# Editing a nanobody against a bacterial DUF2384 protein

A tryptophan on a helix, with a phenylalanine in the preceding loop and arginines nearby, marks the site where this nanobody met its target, a bacterial DUF2384 domain-containing protein. All structures here are models, and every binding outcome is a prediction drawn from them rather than a measurement.

Target sequence: MAPMSRIDLVKHGVPPEALGLLAADMGITREQLYVTLGVPRATMERKVRQHRRLNQDESERVVGVARLVGQVEQMVRDSGDPDGFDAARWTASWLQRSLPALGGARPGELMDTAEGREIVSGLVAQMQSGAYA

Starting nanobody: QVQLQESGGGLVQAGGSLRLSCAASGITVKIEVAAWYRQTPGKQRERIAIIQSDGYTNYVDSVKGRFTISRDDAKNTMYLQMNSLIPEDTAVYYCNLDGDYEGRFQDFWGRGTQVTVSS

Predicted starting complex, target first:
């Protein structure tokens, strides 16, 4: 997704249907996604039921997770042939791994803040090339 | 350099079976993605099966239901069980492992093994 398209999506608000679609792509429940996003289940489920767009902060969190999935897909494309690779499912699994680079923490624990998402993105970038840590 | 060893290829009658294996001997690599490719003369190499560390698998339509990819993480080995073989399966088969080696996500290729299916 182009940078300007992400800005437009965040400013207009991510549609609530995206929560179910992203969770399904990642092979997790909406509730598991809410934990990763750091958003209240009751608020988000009400927005889903009422078809209300996410606010800007909630939208940035959703876009941030989607960007990480896209970054993982690009990493595999750069290292080999990604045909048939499911980046969303792999990312969900990887977010739950205890990593030495994080002192044993899981990357998913950092996804609820903008700074945490940048740290996690940096880990993927390091795995991809080592040039952009 | 990491070197992959493929085995189990050869000549087989149509309707028969073969089991290919691929081992990353003598290396420490966390395999995240493993795949089998095949190539016939004059054509581009085709990915026919993939398996991810989370257990996800995907197959091209031409091998679905006949081929099964699997992995044994303890032996650092990937397998392709090939059943109900047909002459169109004749090709050089290559394994590909992709994963974390020395802090980088890198892929490794096998040298290829010939599979020939006679009618």
């Amino acid at each position: 997704m182009a940078p300007m398209s992400r800005i437009d999506l965040v400013k207009h608000g991510v549609p609530p249907e995206a929560l179910g679609l992203l969770a399904a792509d990642m092979g997790i429940t909406r509730e598991q996604l809410y934990v990763t996003l750091g958003v209240p289940r009751a608020t988000m489920e009400r927005k889903v039921r009422q078809h209300r767009r996410l606010n800007q902060d909630e939208s940035e969190r959703v876009v941030g997770v989607a960007r990480l999935v896209g970054q993982v897909e690009q990493m595999v494309r750069d290292s080999g042939d990604p045909d048939g690779f499911d980046a969303a499912r792999w990312t969900a699994s990887w977010l739950q791994r205890s990593l030495p680079a994080l002192g044993g923490a899981r990357p998913g624990e950092l996804m609820d803040t903008a700074e945490g998402r940048e740290i996690v993105s940096g880990l993927v970038a390091q795995m991809q090339s080592g040039a952009y840590a | 350099q990491v070197q992959l060893q493929e085995s189990g290829g050869g000549l087989v009658q149509a309707g028969g079976s073969l089991r290919l294996s691929c081992a990353a001997s003598g290396i420490t690599v966390k395999i995240e993605v493993a795949a089998w490719y095949r190539q016939t003369p004059g054509k581009q190499r085709e990915r026919i099966a993939i398996i991810q560390s989370d257990g996800y698998t995907n197959y091209v339509d031409s091998v679905k239901g006949r081929f099964t990819i699997s992995r044994d993480d303890a032996k650092n080995t990937m397998y392709l069980q090939m059943n109900s073989l047909i002459p169109e399966d004749t090709a050089v088969y290559y394994c590909n492992l992709d994963g974390d080696y020395e802090g980088r996500f890198q892929d490794f290729w096998g040298r290829g093994t010939q599979v020939t299916v006679s009618s």

Numbering is sequential along each chain and follows no antibody scheme. At the start, binder Glu32 in CDR1 lay against that tryptophan, target Trp90. CDR2 covered the target from Gly84 to Arg89 and also reached Arg97, while binder Phe105 in CDR3 rested on target Met75, Val76 and Met127. Each trial edited the parent, meaning the best design so far.

## Trial 1: S53V/E102R

With S53V/E102R, computed binding went down. Binder Ser53 in CDR2 had hydrogen-bonded to target Arg97, which valine's side chain cannot do, while Glu102 in CDR3 had no stable partner. The variant could not be placed reliably, leaving the cause open.

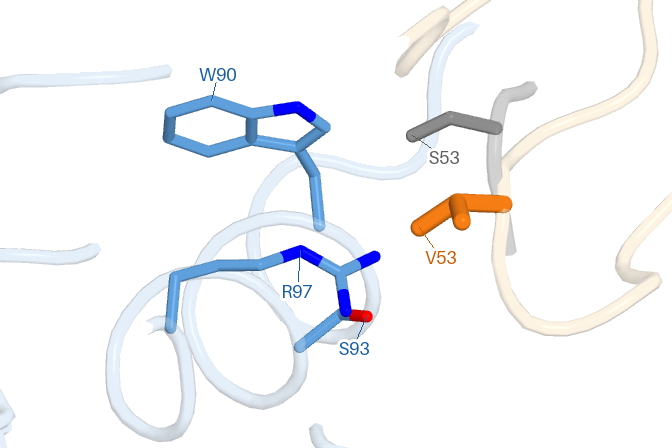
S53V near target Trp90, Ser93 and Arg97, with the old side chain gray, the new one orange and target residues blue. Dashes in these pictures mark polar contacts in a single prediction; the discussion ignores those that don't recur across predictions.

## Trial 2: S53V/D98K/E102R

S53V/D98K/E102R raised predicted affinity greatly and became the parent. Only D98K in CDR3 separated it from trial 1, so lysine made the difference in this background. Binder Asp98 had hydrogen-bonded to target Ser79; Lys98 lay against Val76 and bonded to the backbone of Asp81. A long, positive side chain probably suits this acidic loop better.

Binder Val53 only grazed the target, and Arg102 stayed free. Elsewhere, framework Arg47 gained a salt bridge to target Asp83, and binder Arg104 met target Ser129.

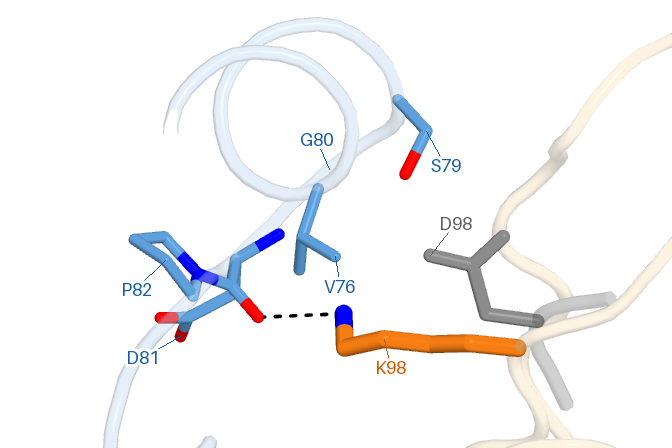
D98K with target Val76, Ser79, Gly80, Asp81 and Pro82.

## Trial 3: D107L

D107L sent computed binding sharply down. Binder Asp107 in CDR3 had rested against target Ser79 and Gly80, and the leucine variant had no dependable pose. A hydrophobic side chain may be a poor match for this polar stretch.

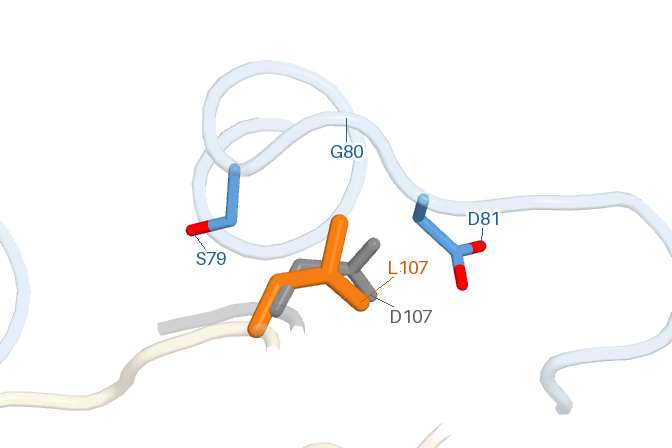
D107L beside target Ser79, Gly80 and Asp81.

## Trial 4: I50V/G103L

Predicted affinity fell steeply with I50V/G103L. In CDR2, the shorter Val50 kept only a trace of isoleucine's contact with target Gly84. In CDR3, Gly103 had skimmed target Gln126, Met127 and Gly130, whereas leucine reached Tyr132. Binder Arg104 and Phe105 lost their packing against target Ser129 and Met127, respectively, so the new contact may have come at its neighbors' expense.

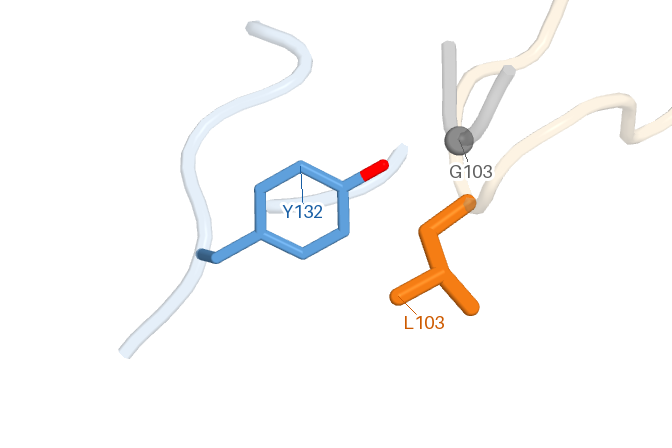
G103L with target Tyr132.

## Trial 5: E32Q

E32Q caused a large drop in computed binding. Binder Glu32 had formed a hydrogen bond with target Trp90 and a salt bridge with Arg97. Glutamine still lay against Trp90 but offered only a hydrogen bond to Arg97. In this pose the lost bonds probably mattered, even though binder Lys30 no longer sat near the like charge of Arg97.

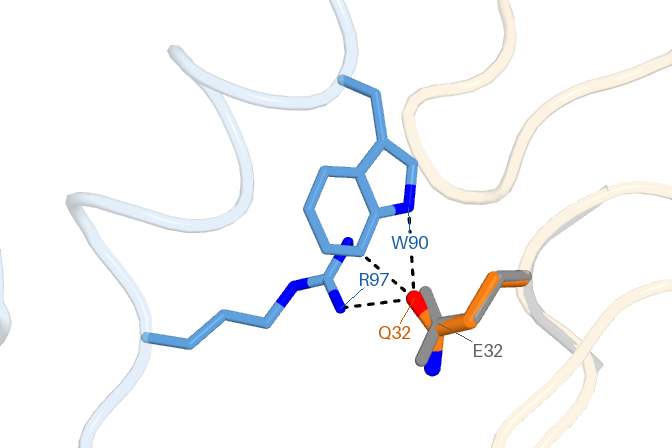
E32Q with target Trp90 and Arg97.

## Trial 6: K30E/I50E/Q52K

Under K30E/I50E/Q52K, predicted affinity fell far below the parent's. No trustworthy pose emerged. Reversing the charge of binder Lys30 near target Arg97 looks reasonable in isolation. However, the other edits put charges where binder Ile50 had covered target Gly84, and where Gln52 had touched Phe85 and bonded to the Asp86 backbone.

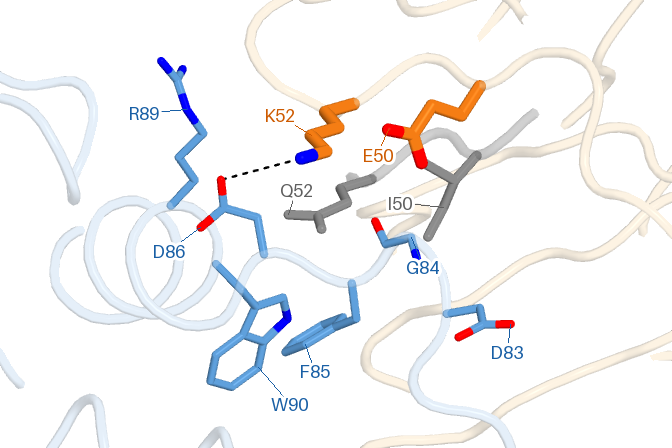
Q52K and I50E with target Asp83 through Asp86, Arg89 and Trp90.

## Trial 7: E32L/I50T

E32L/I50T also lowered computed binding greatly. Leucine could not reproduce the polar bonds from binder Glu32 to target Trp90 and Arg97, and threonine offered less hydrophobic surface than Ile50 for target Gly84. The pose was uncertain, and either edit could have been responsible.

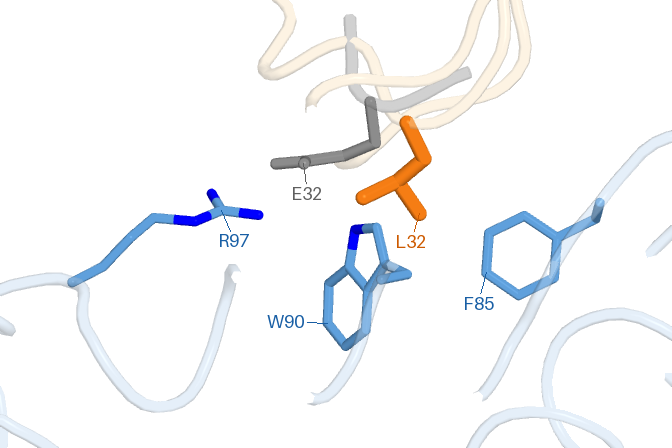
E32L near target Phe85, Trp90 and Arg97.

## Trial 8: I50R

I50R alone made predicted affinity plunge. The model could not settle on a placement. Glycine has no side chain, so binder Ile50 had been lying directly on the target's backbone at Gly84, a close fit that a long, charged arginine probably cannot copy.

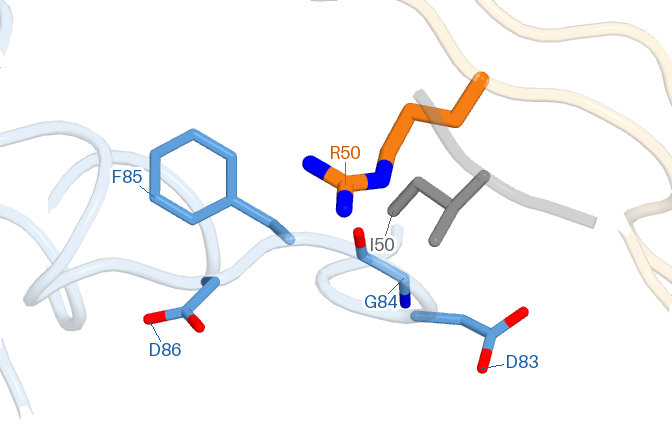
I50R beside target Asp83, Gly84, Phe85 and Asp86.

## Trial 9: Y56W/R104S/F105W

Y56W/R104S/F105W left computed binding about level, and the parent stayed. Binder Trp56 in CDR2 covered target Asp86 and Arg89 as tyrosine had. Trp105 kept phenylalanine's contacts, added target Ser79 and Trp90, and hydrogen-bonded to Ser79. Ser104 lost arginine's contact with target Ser129 and merely brushed Met127 and Gly130. Gains and losses may have cancelled.

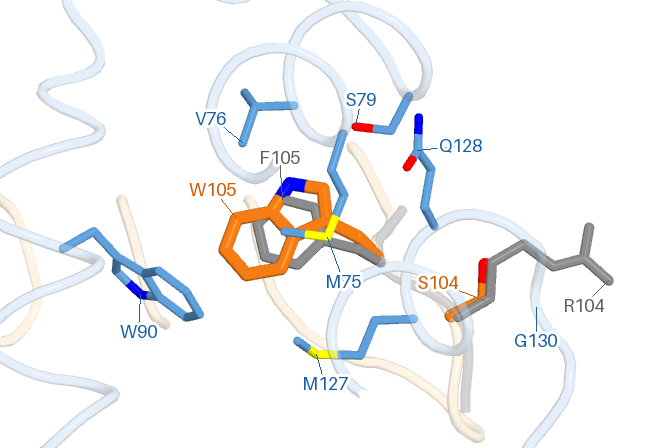
F105W and R104S with target Met75, Val76, Ser79, Trp90, Met127, Gln128 and Gly130.

## Trial 10: Q52R/G103S

Predicted affinity dropped heavily with Q52R/G103S. The complex was not modeled with confidence. Arginine may have been unable to copy the bond from binder Gln52 to the target's Asp86 backbone, or serine may have constrained CDR3 where glycine had left it flexible.

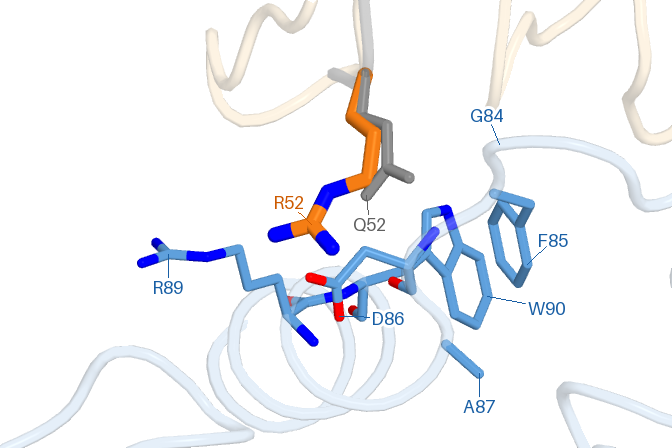
Q52R, laid onto the parent's pose, with target Gly84 through Ala87, Arg89 and Trp90.

## Trial 11: D107E

D107E brought computed binding up and was carried forward. Binder Glu107 gave up aspartate's contact with target Ser79, kept Gly80 and gained a hydrogen bond to the Asp81 backbone. The extra methylene apparently brought the carboxylate within reach, allowing a bond that leucine's side chain in trial 3 could not make.

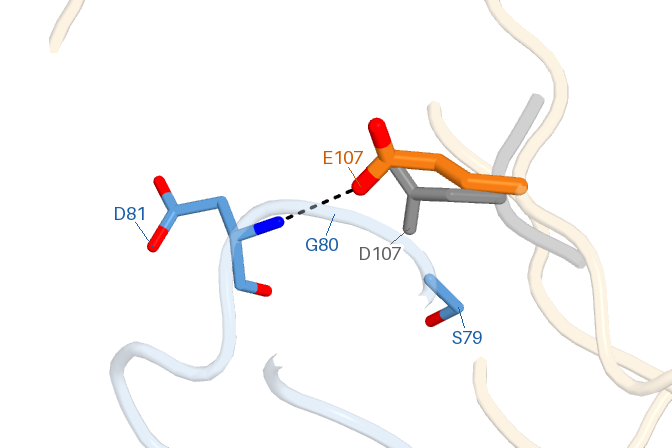
D107E beside target Ser79, Gly80 and Asp81.

## Trial 12: T28L/E32M

Predicted affinity rose with T28L/E32M, making this the new parent. Position 28 in CDR1 had no lasting contact before or after, and Met32 lost all of glutamate's contacts with target Trp90 and Arg97.

The pose shifted. Binder Ile31 now lay against target Arg97, Arg47 met target Gly84, and Gln52 bonded to that glycine's backbone. Binder Gln52, Tyr56 and Lys98 left target Phe85, Asp86 and Val76, respectively. The new seating may explain why Glu32 was dispensable here but not in trial 5, although neither edit can be credited alone.

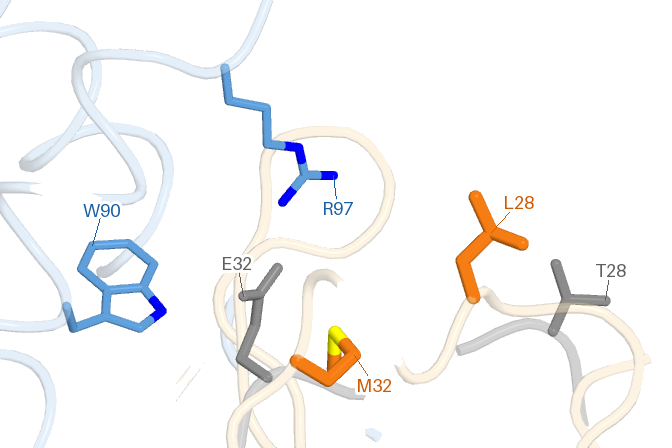
E32M and T28L, with target Trp90 and Arg97.

## Trial 13: Q106R

Q106R made no appreciable difference to computed binding and was not kept. Neither glutamine nor arginine at this CDR3 position engaged the target steadily, so the added charge probably had little to act on.

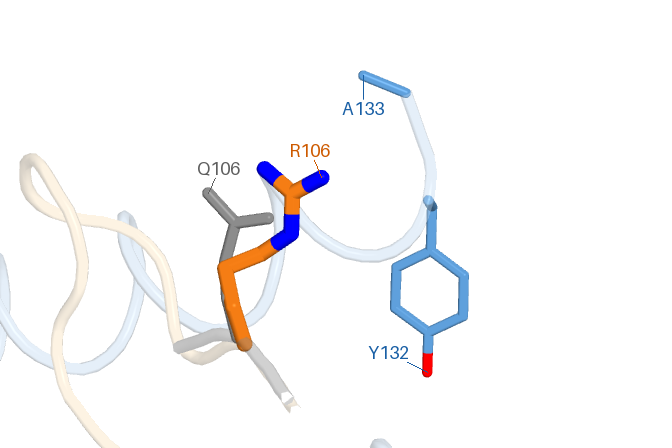
Q106R with target Tyr132 and Ala133.

## Trial 14: Q52Y/G99W

With Q52Y/G99W, predicted affinity fell a long way. No reliable pose was found. Binder Gln52 had bonded to the backbone of target Gly84 and Asp86, and Gly99 in CDR3 had just reached target Trp90. A bulky ring at either position could have crowded the interface.

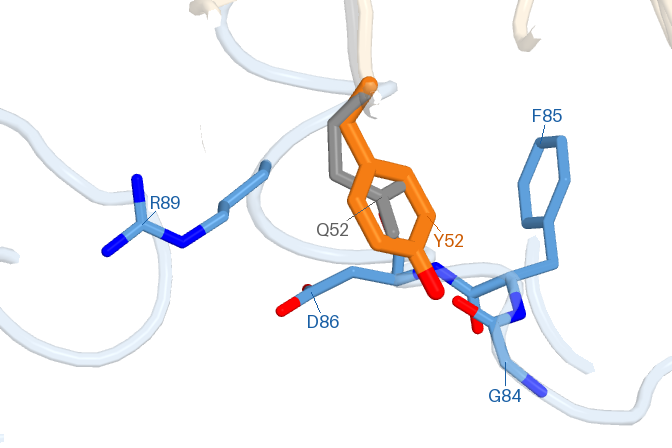
Q52Y, laid onto the parent's pose, with target Gly84, Phe85, Asp86 and Arg89.

## Trial 15: D54T/K98D/F105Y

Computed binding went far down with D54T/K98D/F105Y. The placement was again doubtful. Threonine removed the charge behind binder Asp54's salt bridge to target Arg89. Aspartate replaced Lys98, which now lay against target Phe85, undoing the decisive edit of trial 2. Tyrosine added a hydroxyl to Phe105, in largely hydrophobic surroundings. Any of these could have hurt.

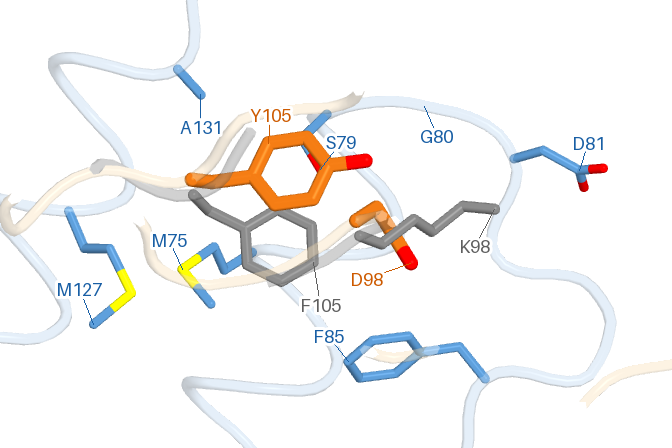
F105Y and K98D, laid onto the parent's pose, with target Met75, Ser79, Gly80, Asp81, Phe85, Met127 and Ala131.

## Trial 16: I50Y/V53L/Q106D

I50Y/V53L/Q106D lowered predicted affinity. Binder Tyr50 still covered target Gly84, Leu53 still touched target Ser93, and position 106 stayed free. The losses lay elsewhere: binder Arg47's salt bridge to Asp83, Gln52's bond to Gly84 and Phe105's contact with Trp90. The larger side chains may have nudged these partners apart.

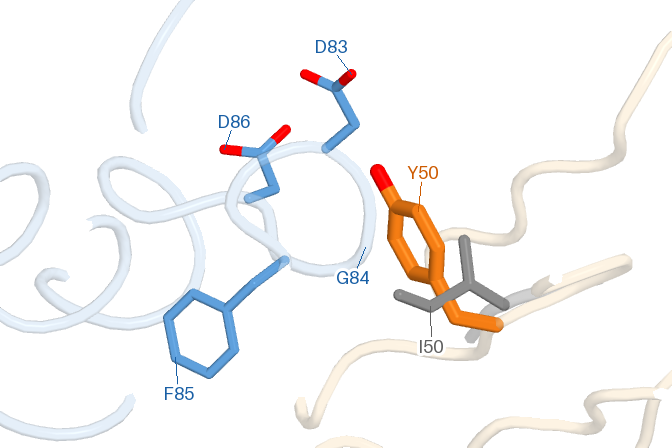
I50Y beside target Asp83, Gly84, Phe85 and Asp86.

## Trial 17: V33I/Y56E/F105W

V33I/Y56E/F105W produced a large fall in computed binding. Binder Ile33 in CDR1 kept target Phe85 and added Trp90, while Trp105 kept phenylalanine's contacts except Ser79. Glu56 gained a salt bridge to target Arg89 but sat near the like-charged Asp86. Binder Arg47 lost its packing against target Asp83 and Gly84, along with its bond to the Asp83 backbone. These losses and the repulsion may have outweighed the gains.

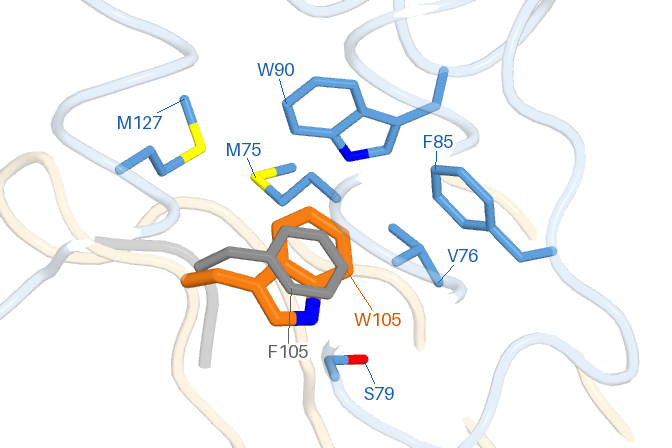
F105W with target Met75, Val76, Ser79, Phe85, Trp90 and Met127.

## What this target wants from a binder

The best design came from trial 12 and carried T28L/E32M/S53V/D98K/E102R/D107E. Its predicted affinity was far above the starting design's, and its interface was modeled with confidence.

Final nanobody: QVQLQESGGGLVQAGGSLRLSCAASGILVKIMVAAWYRQTPGKQRERIAIIQVDGYTNYVDSVKGRFTISRDDAKNTMYLQMNSLIPEDTAVYYCNLKGDYRGRFQEFWGRGTQVTVSS

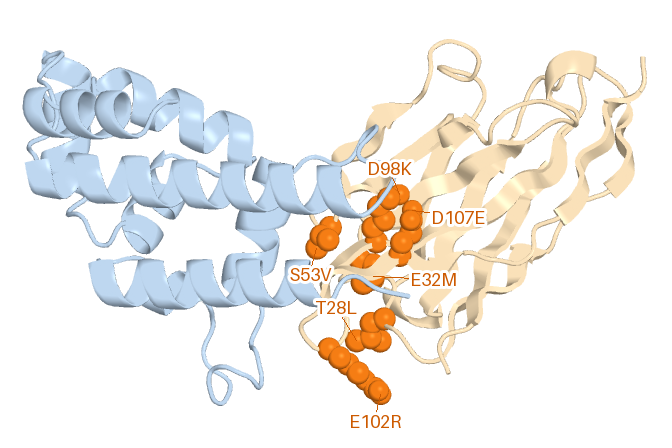
The final complex, with the target pale blue, the binder pale orange and side chains that differ from the start as orange spheres.

The predictions favor an aromatic ring at binder position 105, against target Met75, Val76, Phe85, Trp90 and Met127, with a backbone hydrogen bond to Met127. Phenylalanine served, and tryptophan brought no clear gain. Nearby, binder Asp100 lay against target Trp90 and hydrogen-bonded to Trp94, though it was never edited.

Along the target's acidic loop, the models favor binder Lys98 and Val33 against Phe85, Arg47 paired with Asp83, Tyr37 bonded to Asp81, Ile50 over Gly84, and Gln52 bonded to the backbone. Glutamate was preferred at 107, although its bond did not persist in the final pose. Target Arg89 was met by the acidic Asp54 and aromatic Tyr56. Position 32 seemed to depend on the pose, with glutamate favored over glutamine before the shift and methionine accepted after it.

The predictions argue against arginine at 50, leucine at 107 and an acid at 98. Every variant that replaced Ile50, Gln52 or Gly103 also lost computed binding, though mostly alongside other edits. New contacts offered little when established ones were lost around them.